Shaping a nanobody against a DUF3842 family protein

A surface that mixes hydrocarbon with exposed backbone poses a double chemical problem: a binder must cover the nonpolar side chains while finding partners for any polar groups it removes from water. The site on this bacterial DUF3842 family protein was such a surface, with aliphatic residues and prolines lying beside a glycine-rich loop, several glutamines and a lysine.

The target sequence was: METRKKQTICVVDGQGGGIGAVVIKKLKDRFGEDVEIIALGTNAIATAQMLKSRANKGASGTNAIIQTVKKADVIIGPVGIIIPHAMMGEVTGPMAEAISLSDARKVLLPLSQENIDIVGVAGLPLPMLVDELMASHLSFIETQ

The starting binder, a nanobody of 112 residues, was: EVQLVESGGGLVQAGGSLRLSCVASGITLNADNMAWYRQPPGNERDWVATIFGGYIQYADSVKGRFTVSRDNAKNTLYLQMNSLEPEDTATYYCWDHLDDIWGQGTLVTVSS

Computed backbone of the complex, before any changes:
């Protein structure tokens, strides 16, 4: 019988929340209500922007992110969410650590970070990276 | 009504400079995730630059010559284009990725 557990996707973003908001919009378009989407902002502006894209829940700040990512099946966001002091300092050390230590599958957009080069990354524009994420990196998510 | 309006295009000689503006109405440009595209005559739109968070991506063909900036008080996104080449001739568009809203474009012609 159907006892399949609804997967929980945490989308983490900072600053104005624009990356996370687009990701959530695309996730909702693809999965509808088959997944639970939690918007996790490093600040309240980011969280509010992501909630406007129809996340199911949202929370802001280091402790909310630390506690919530423990329960996630998937964590999606720009690579900076696992880099202490990224996003103009909005990513705290404990936040980055908690995301990295979570048992959730991490699906990270390899956007340029100051003083960080990622070898093997094609340098694609953000819209194309989001398209690739949706097309090729979410096949493990089961839906009804 | 939500609109993006580009301006600042025109005719310029190779090696010259132009500054394009994209003014938003009906929305605030504080949202992170705007881009510049261009469409050369008879060709498809090409990506030029994206601004997101505190970061900016540029296409390789414009890197070092073009600079994106934003003036939140004027609700305006800018594209400063220096060292222009005839290959930069195109209609330039700004794009709001989140809302999928395009401006109507501003023509830039670079003569040799």
């Amino acid at each position: 019988m159907e006892t399949r557990k609804k997967q929980t996707i945490c989308v983490v973003d900072g600053q104005g929340g624009g990356i996370g908001a687009v990701v959530i919009k695309k996730l909702k378009d693809r999965f509808g209500e088959d997944v639970e989407i939690i918007a996790l902002g490093t600040n309240a502006i980011a969280t509010a922007q992501m909630l406007k894209s129809r996340a199911n829940k949202g929370a802001s700040g280091t402790n909310a992110i630390i506690q919530t990512v423990k329960k996630a099946d998937v964590i999606i966001g720009p690579v900076g969410i696992i880099i202490p002091h990224a996003m103009m300092g909005e990513v705290t050390g404990p936040m980055a650590e908690a995301i990295s230590l979570s048992d959730a599958r991490k699906v990270l957009l390899p956007l340029s970070q100051e003083n960080i080069d990622i070898v093997g990354v094609a340098g694609l524009p953000l819209p194309m990276l989001v398209d690739e994420l949706m097309a090729s990196h979410l096949s493990f998510i089961e839906t009804q | 009504e939500v609109q993006l309006v580009e301006s600042g295009g025109g005719l310029v000689q190779a090696g010259g400079s132009l500054r394009l503006s994209c003014v938003a109405s009906g929305i605030t440009l504080n949202a992170d995730n705007m881009a510049w595209y261009r469409q050369p005559p008879g060709n498809e739109r090409d990506w030029v630059a994206t601004i997101f968070g505190g970061y900016i991506q540029y296409a390789d063909s414009v890197k070092g010559r073009f600079t994106v900036s934003r003036d939140n008080a004027k609700n305006t996104l800018y594209l400063q284009m220096n060292s222009l080449e005839p290959e930069d001739t195109a209609t330039y568009y700004c794009w709001d990725h989140l809302d999928d809203i395009w401006g109507q474009g501003t023509l830039v012609t670079v003569s040799s």

Residues were numbered sequentially along each chain, without an antibody numbering scheme. Nothing here was measured, as every structure and every judgment about binding came from computational prediction. Each variant was made from the incumbent, the best design up to that point, and compared with it.

The first variant carried L98Q in CDR3, the binder's third variable loop. The leucine had rested against target A21, V22 and Q49, with its backbone hydrogen-bonded to target K25. The replacement was computed to be highly unfavorable. No reliable binding arrangement emerged, probably because a polar amide was a poor cover for the alanine and valine of this helix.

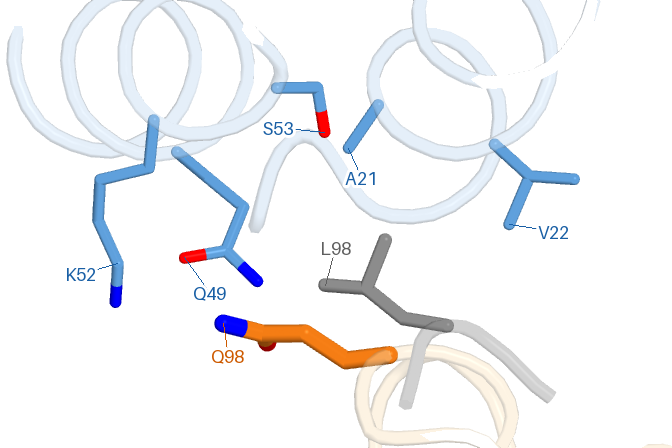
L98Q is laid onto the earlier design's pose, with the old side chain gray, the new one orange, and target A21, V22, Q49, K52 and S53 blue. Each close-up shows one of several predicted models, with close polar atoms joined by dashes; the text follows the consensus of the predictions, so the two can differ.

H97M changed the neighboring CDR3 residue, whose ring had touched target V22 and P127. The modelled interaction stayed about as strong, and the incumbent was retained. Methionine kept the contact with P127 but gave up V22. Binder G54 gained a backbone hydrogen bond to target Q113, while binder L98 traded its bond to target K25 for simple contact. A side chain of similar bulk apparently could stand in for histidine.

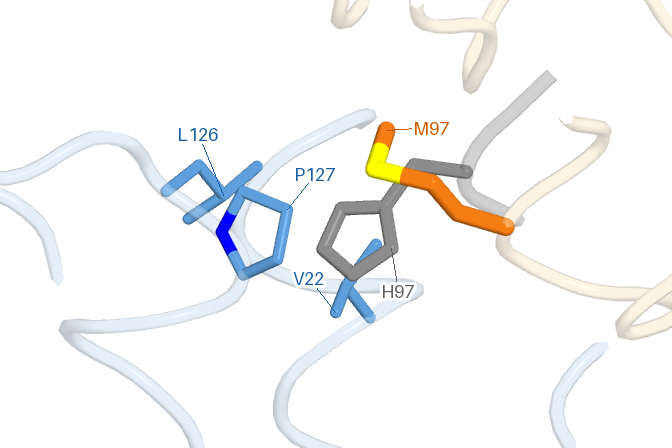
H97M is shown with target V22, L126 and P127.

Y55F and L98K were made together. Y55, in CDR2, had lain against target Q113, and L98 against target A21, V22 and Q49. This variant was expected to be a much weaker binder and could not be placed with confidence. Putting a charged lysine on a nonpolar patch near target K25 was a plausible cause, although the loss of the tyrosine hydroxyl was not tested separately.

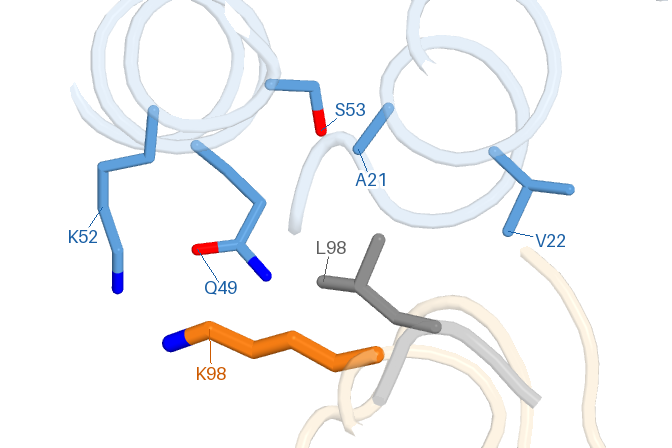
L98K is laid onto the earlier design's pose beside target A21, V22, Q49, K52 and S53.

H97S put serine in place of the histidine that met target V22 and P127. The modelled interaction became far weaker, and the geometry of the complex was uncertain. Serine was probably too short and polar to cover these nonpolar side chains.

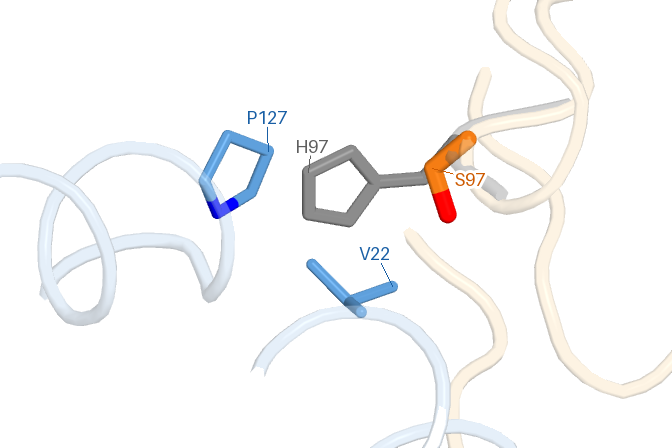
H97S is shown with target V22 and P127.

The next variant combined N33Y in CDR1 with F52L in CDR2. The asparagine had only grazed target G18, I19, V22 and L126, whereas the phenylalanine had pressed against target I19, L111 and L126. The pair was computed to be strongly unfavorable and gave no dependable complex. Tyrosine may have crowded the interface, or leucine may have fitted the nonpolar patch poorly; the effects could not be separated.

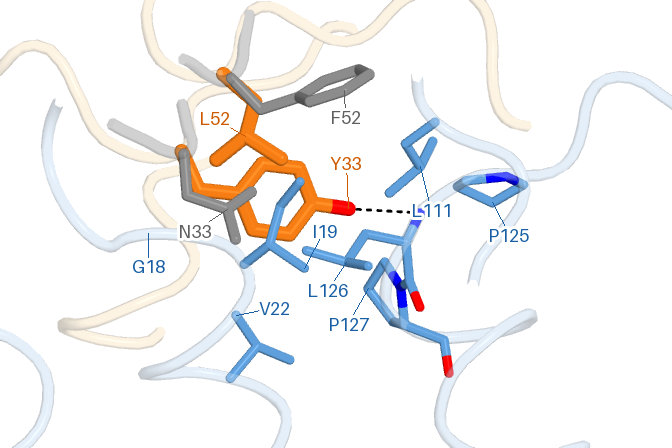
N33Y and F52L appear among target G18, I19, V22, L111 and L126.

With H97D, a carboxylate replaced the ring lying against target V22 and P127. A far weaker binder was expected, and no convincing placement was found. Burying a charge is costly, and neither valine nor proline offered a side chain that could compensate.

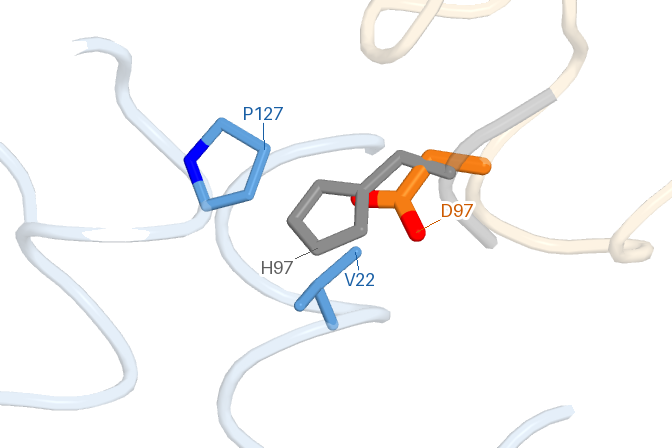
H97D is shown beside target V22 and P127.

L98W enlarged the residue that contacted target A21, V22 and Q49. The modelled interaction weakened sharply, leaving the starting design still the incumbent. Without a trustworthy complex there were no new contacts to inspect, but the result suggested that nonpolar character was insufficient here and that the indole was too large.

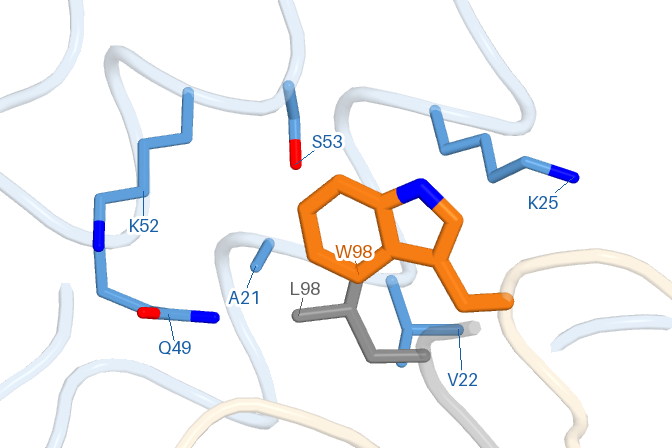
L98W appears with target A21, V22, K25 and Q49.

F52V and G53D altered adjacent CDR2 positions. The phenylalanine had covered target I19, L111 and L126, and the glycine had just brushed target Q15. Together the replacements were computed to be favorable, and this variant became the incumbent. V52 met target G18, I19 and L126. D53 touched target G16 and hydrogen-bonded to the backbone of G17 and G18, despite lying near the like charge of target D13. Binder Y55 and H97 also reached target I19 and L126, respectively, and the binder G54 backbone bonded to target Q113. The smaller valine may have let aspartate approach the glycine-rich segment, whose backbone NH groups would suit a carboxylate, but neither replacement could be credited alone.

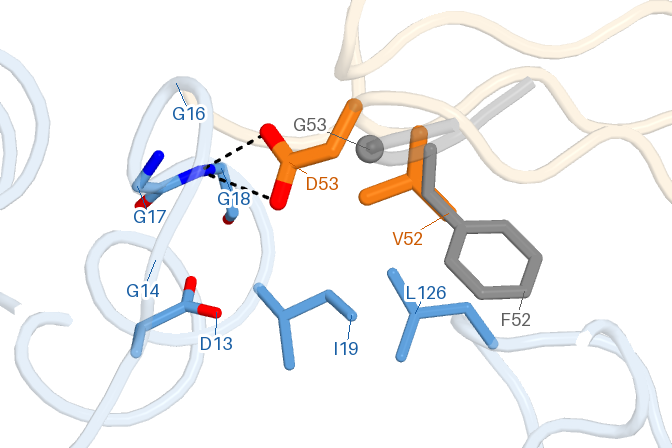
F52V and G53D are shown with target D13, G16, G17, G18, I19 and L126.

D32E lengthened a CDR1 side chain that now made only glancing contact with target G16 and G18. The replacement was computed to be roughly neutral and was not kept. Glutamate found no lasting partner, suggesting that this position contributed little in the incumbent.

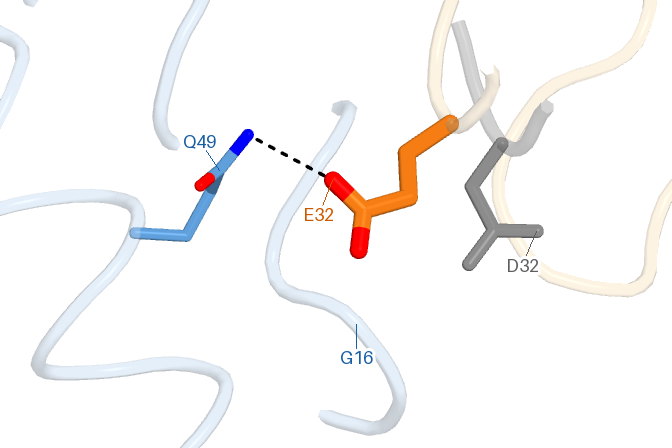
D32E is shown near target G16 and Q49.

V52T was paired with W95H in CDR3. The valine had touched target G18, I19 and L126, and the tryptophan had lain against target P127. The variant was expected to be a weaker binder and was set aside. Threonine lost I19, and histidine made no steady contact with the target. The recently gained contacts of binder G54, Y55 and H97 also disappeared. Both replacements reduced nonpolar surface, which probably mattered, although their shares remained unknown.

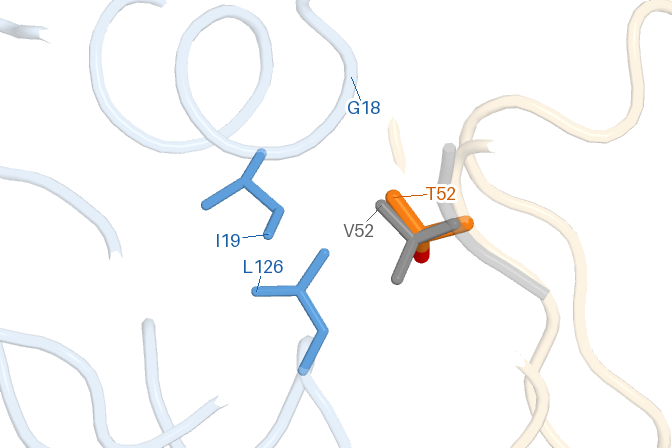
V52T appears beside target G18, I19 and L126.

D32N and D53N converted two acids to amides. D32 had skimmed target G16 and G18, while D53 had bonded to the target backbone at G17 and G18, close to target D13. Predicted binding was essentially unchanged, so the incumbent stood. N32 remained peripheral. N53 hydrogen-bonded to target D13 and the G18 backbone, and through its own backbone to target Q15 and Q113. However, binder V52 lost target G18, and the bond from binder G54 to target Q113 and the contact of binder Y55 with target I19 vanished. Gains and losses may have cancelled.

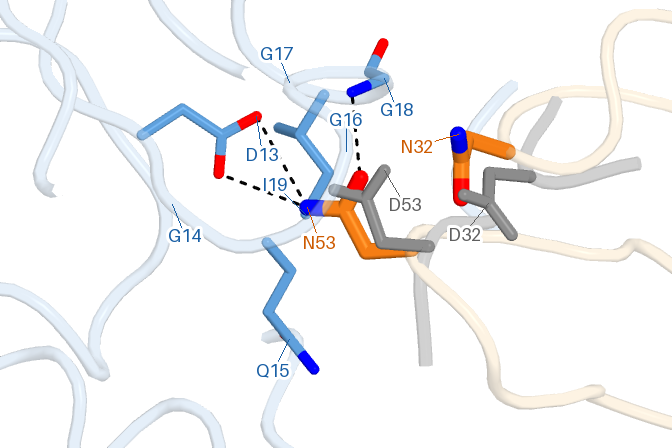
D32N and D53N are shown along target residues D13 through I19.

L98I exchanged leucine, then touching target A21, V22 and K25, for its isomer. The modelled interaction grew stronger, and the replacement was carried forward. Isoleucine kept A21 and V22, and binder N33 settled against target G18, although binder G54 and Y55 lost their respective contacts with target Q113 and I19. The contacts alone did not explain the gain. Moving the branch point may have improved the fit while preserving size and nonpolar character.

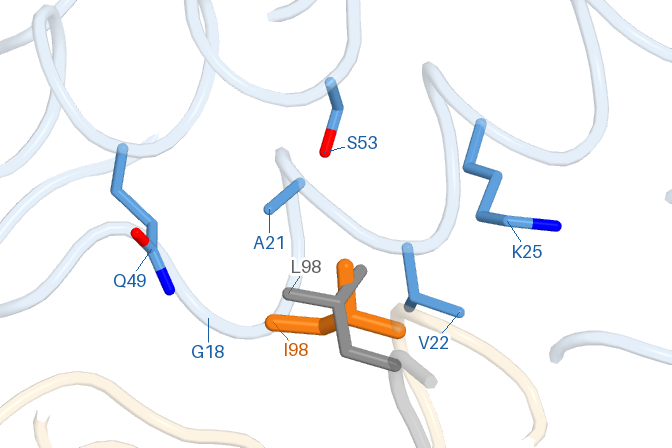
L98I appears with target G18, A21, V22, K25, Q49 and S53.

G54D added a side chain at a CDR2 position that had no persistent target contact in the incumbent. This variant was expected to be a stronger binder and became the new incumbent. D54 hydrogen-bonded to target Q15. Elsewhere, binder T50 met target L126, binder I98 met target G18, and binder D99 formed a salt bridge with target K25. Binder V52 left target L126, and binder D53 drew away from target D13 while losing its bond to G18. The benefit probably reflected both the new hydrogen bond and a broader resettling of the interface.

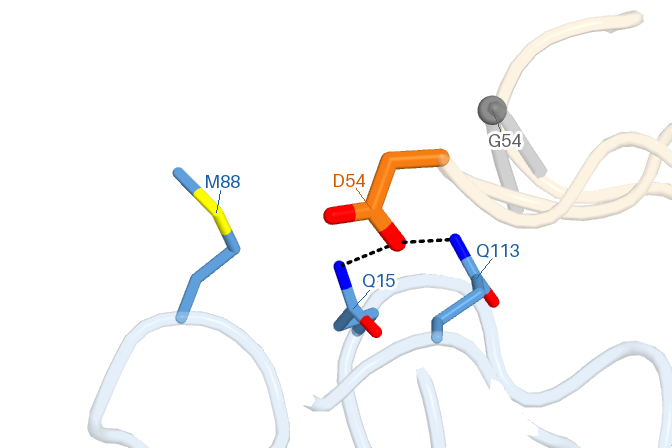
G54D is shown with target Q15, M88 and Q113.

H97Y placed a larger ring where histidine now touched target V22, P127 and V130. The replacement was computed to be very unfavorable and was dropped. Tyrosine contacted target V22, L126 and P127, but CDR1 lost its hydrogen bonds from the A31 backbone to target Q49 and from N33 to the target G18 backbone. Binder D53 again lay near target D13. The added bulk seemed to shift the binder at the expense of contacts elsewhere.

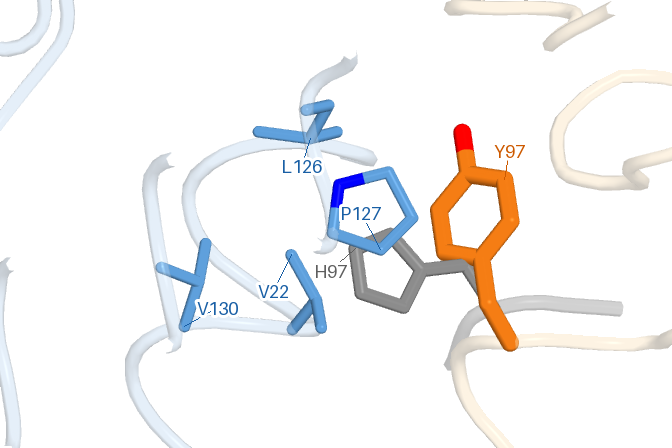
H97Y appears among target V22, L126, P127 and V130.

N33Q added a methylene group to the CDR1 asparagine that sat against target G18 and bonded to its backbone. The modelled interaction became much weaker, and the incumbent was kept. Glutamine touched target V22 and L126 instead, and the salt bridge between binder D99 and target K25 was lost. The longer side chain probably carried its amide past the backbone partner and into nonpolar surroundings.

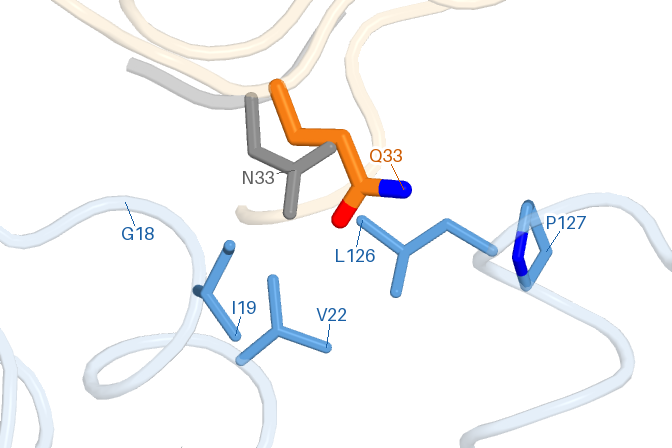
N33Q is shown with target G18, I19, V22, L126 and P127.

The best design overall carried F52V, G53D, G54D and L98I, and its complex was predicted with confidence. It was expected to be a far stronger binder than the starting nanobody.

Its sequence was: EVQLVESGGGLVQAGGSLRLSCVASGITLNADNMAWYRQPPGNERDWVATIVDDYIQYADSVKGRFTVSRDNAKNTLYLQMNSLEPEDTATYYCWDHIDDIWGQGTLVTVSS

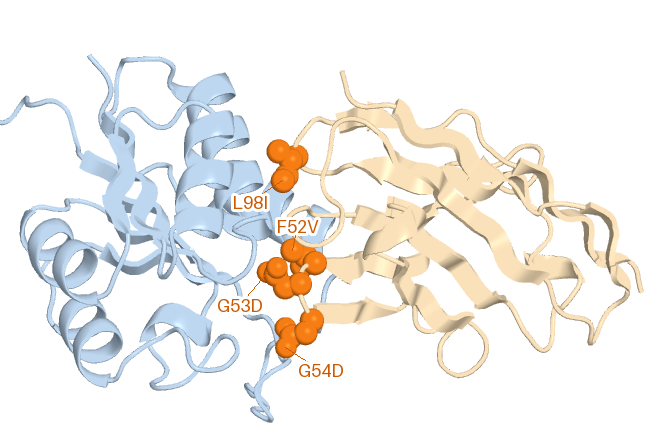
The whole final complex shows the target in pale blue and the binder in pale orange, with the side chains from F52V, G53D, G54D and L98I as orange spheres.

The predictions favored closely sized cover for this target's nonpolar surface. Binder position 98 suited a medium aliphatic residue, preferably isoleucine, against the helix bearing target A21. Position 97 suited histidine, with methionine tolerated in the starting design. Binder W47, T50, V52 and W95 together covered target I19 and the stretch from P125 to P127.

Around that surface, the predictions favored short polar side chains facing the glycine-rich segment: asparagine at binder position 33, aspartate or asparagine at 53, and aspartate at 54. Binder Q57 bonded to the target backbone at G123, L124 and L126, and binder D99 paired with target K25, although neither was varied. The binder changes to avoid were a polar or bulky residue at 98, a small, acidic or oversized one at 97, a longer one at 33, and the combined loss of nonpolar surface at 52 and 95.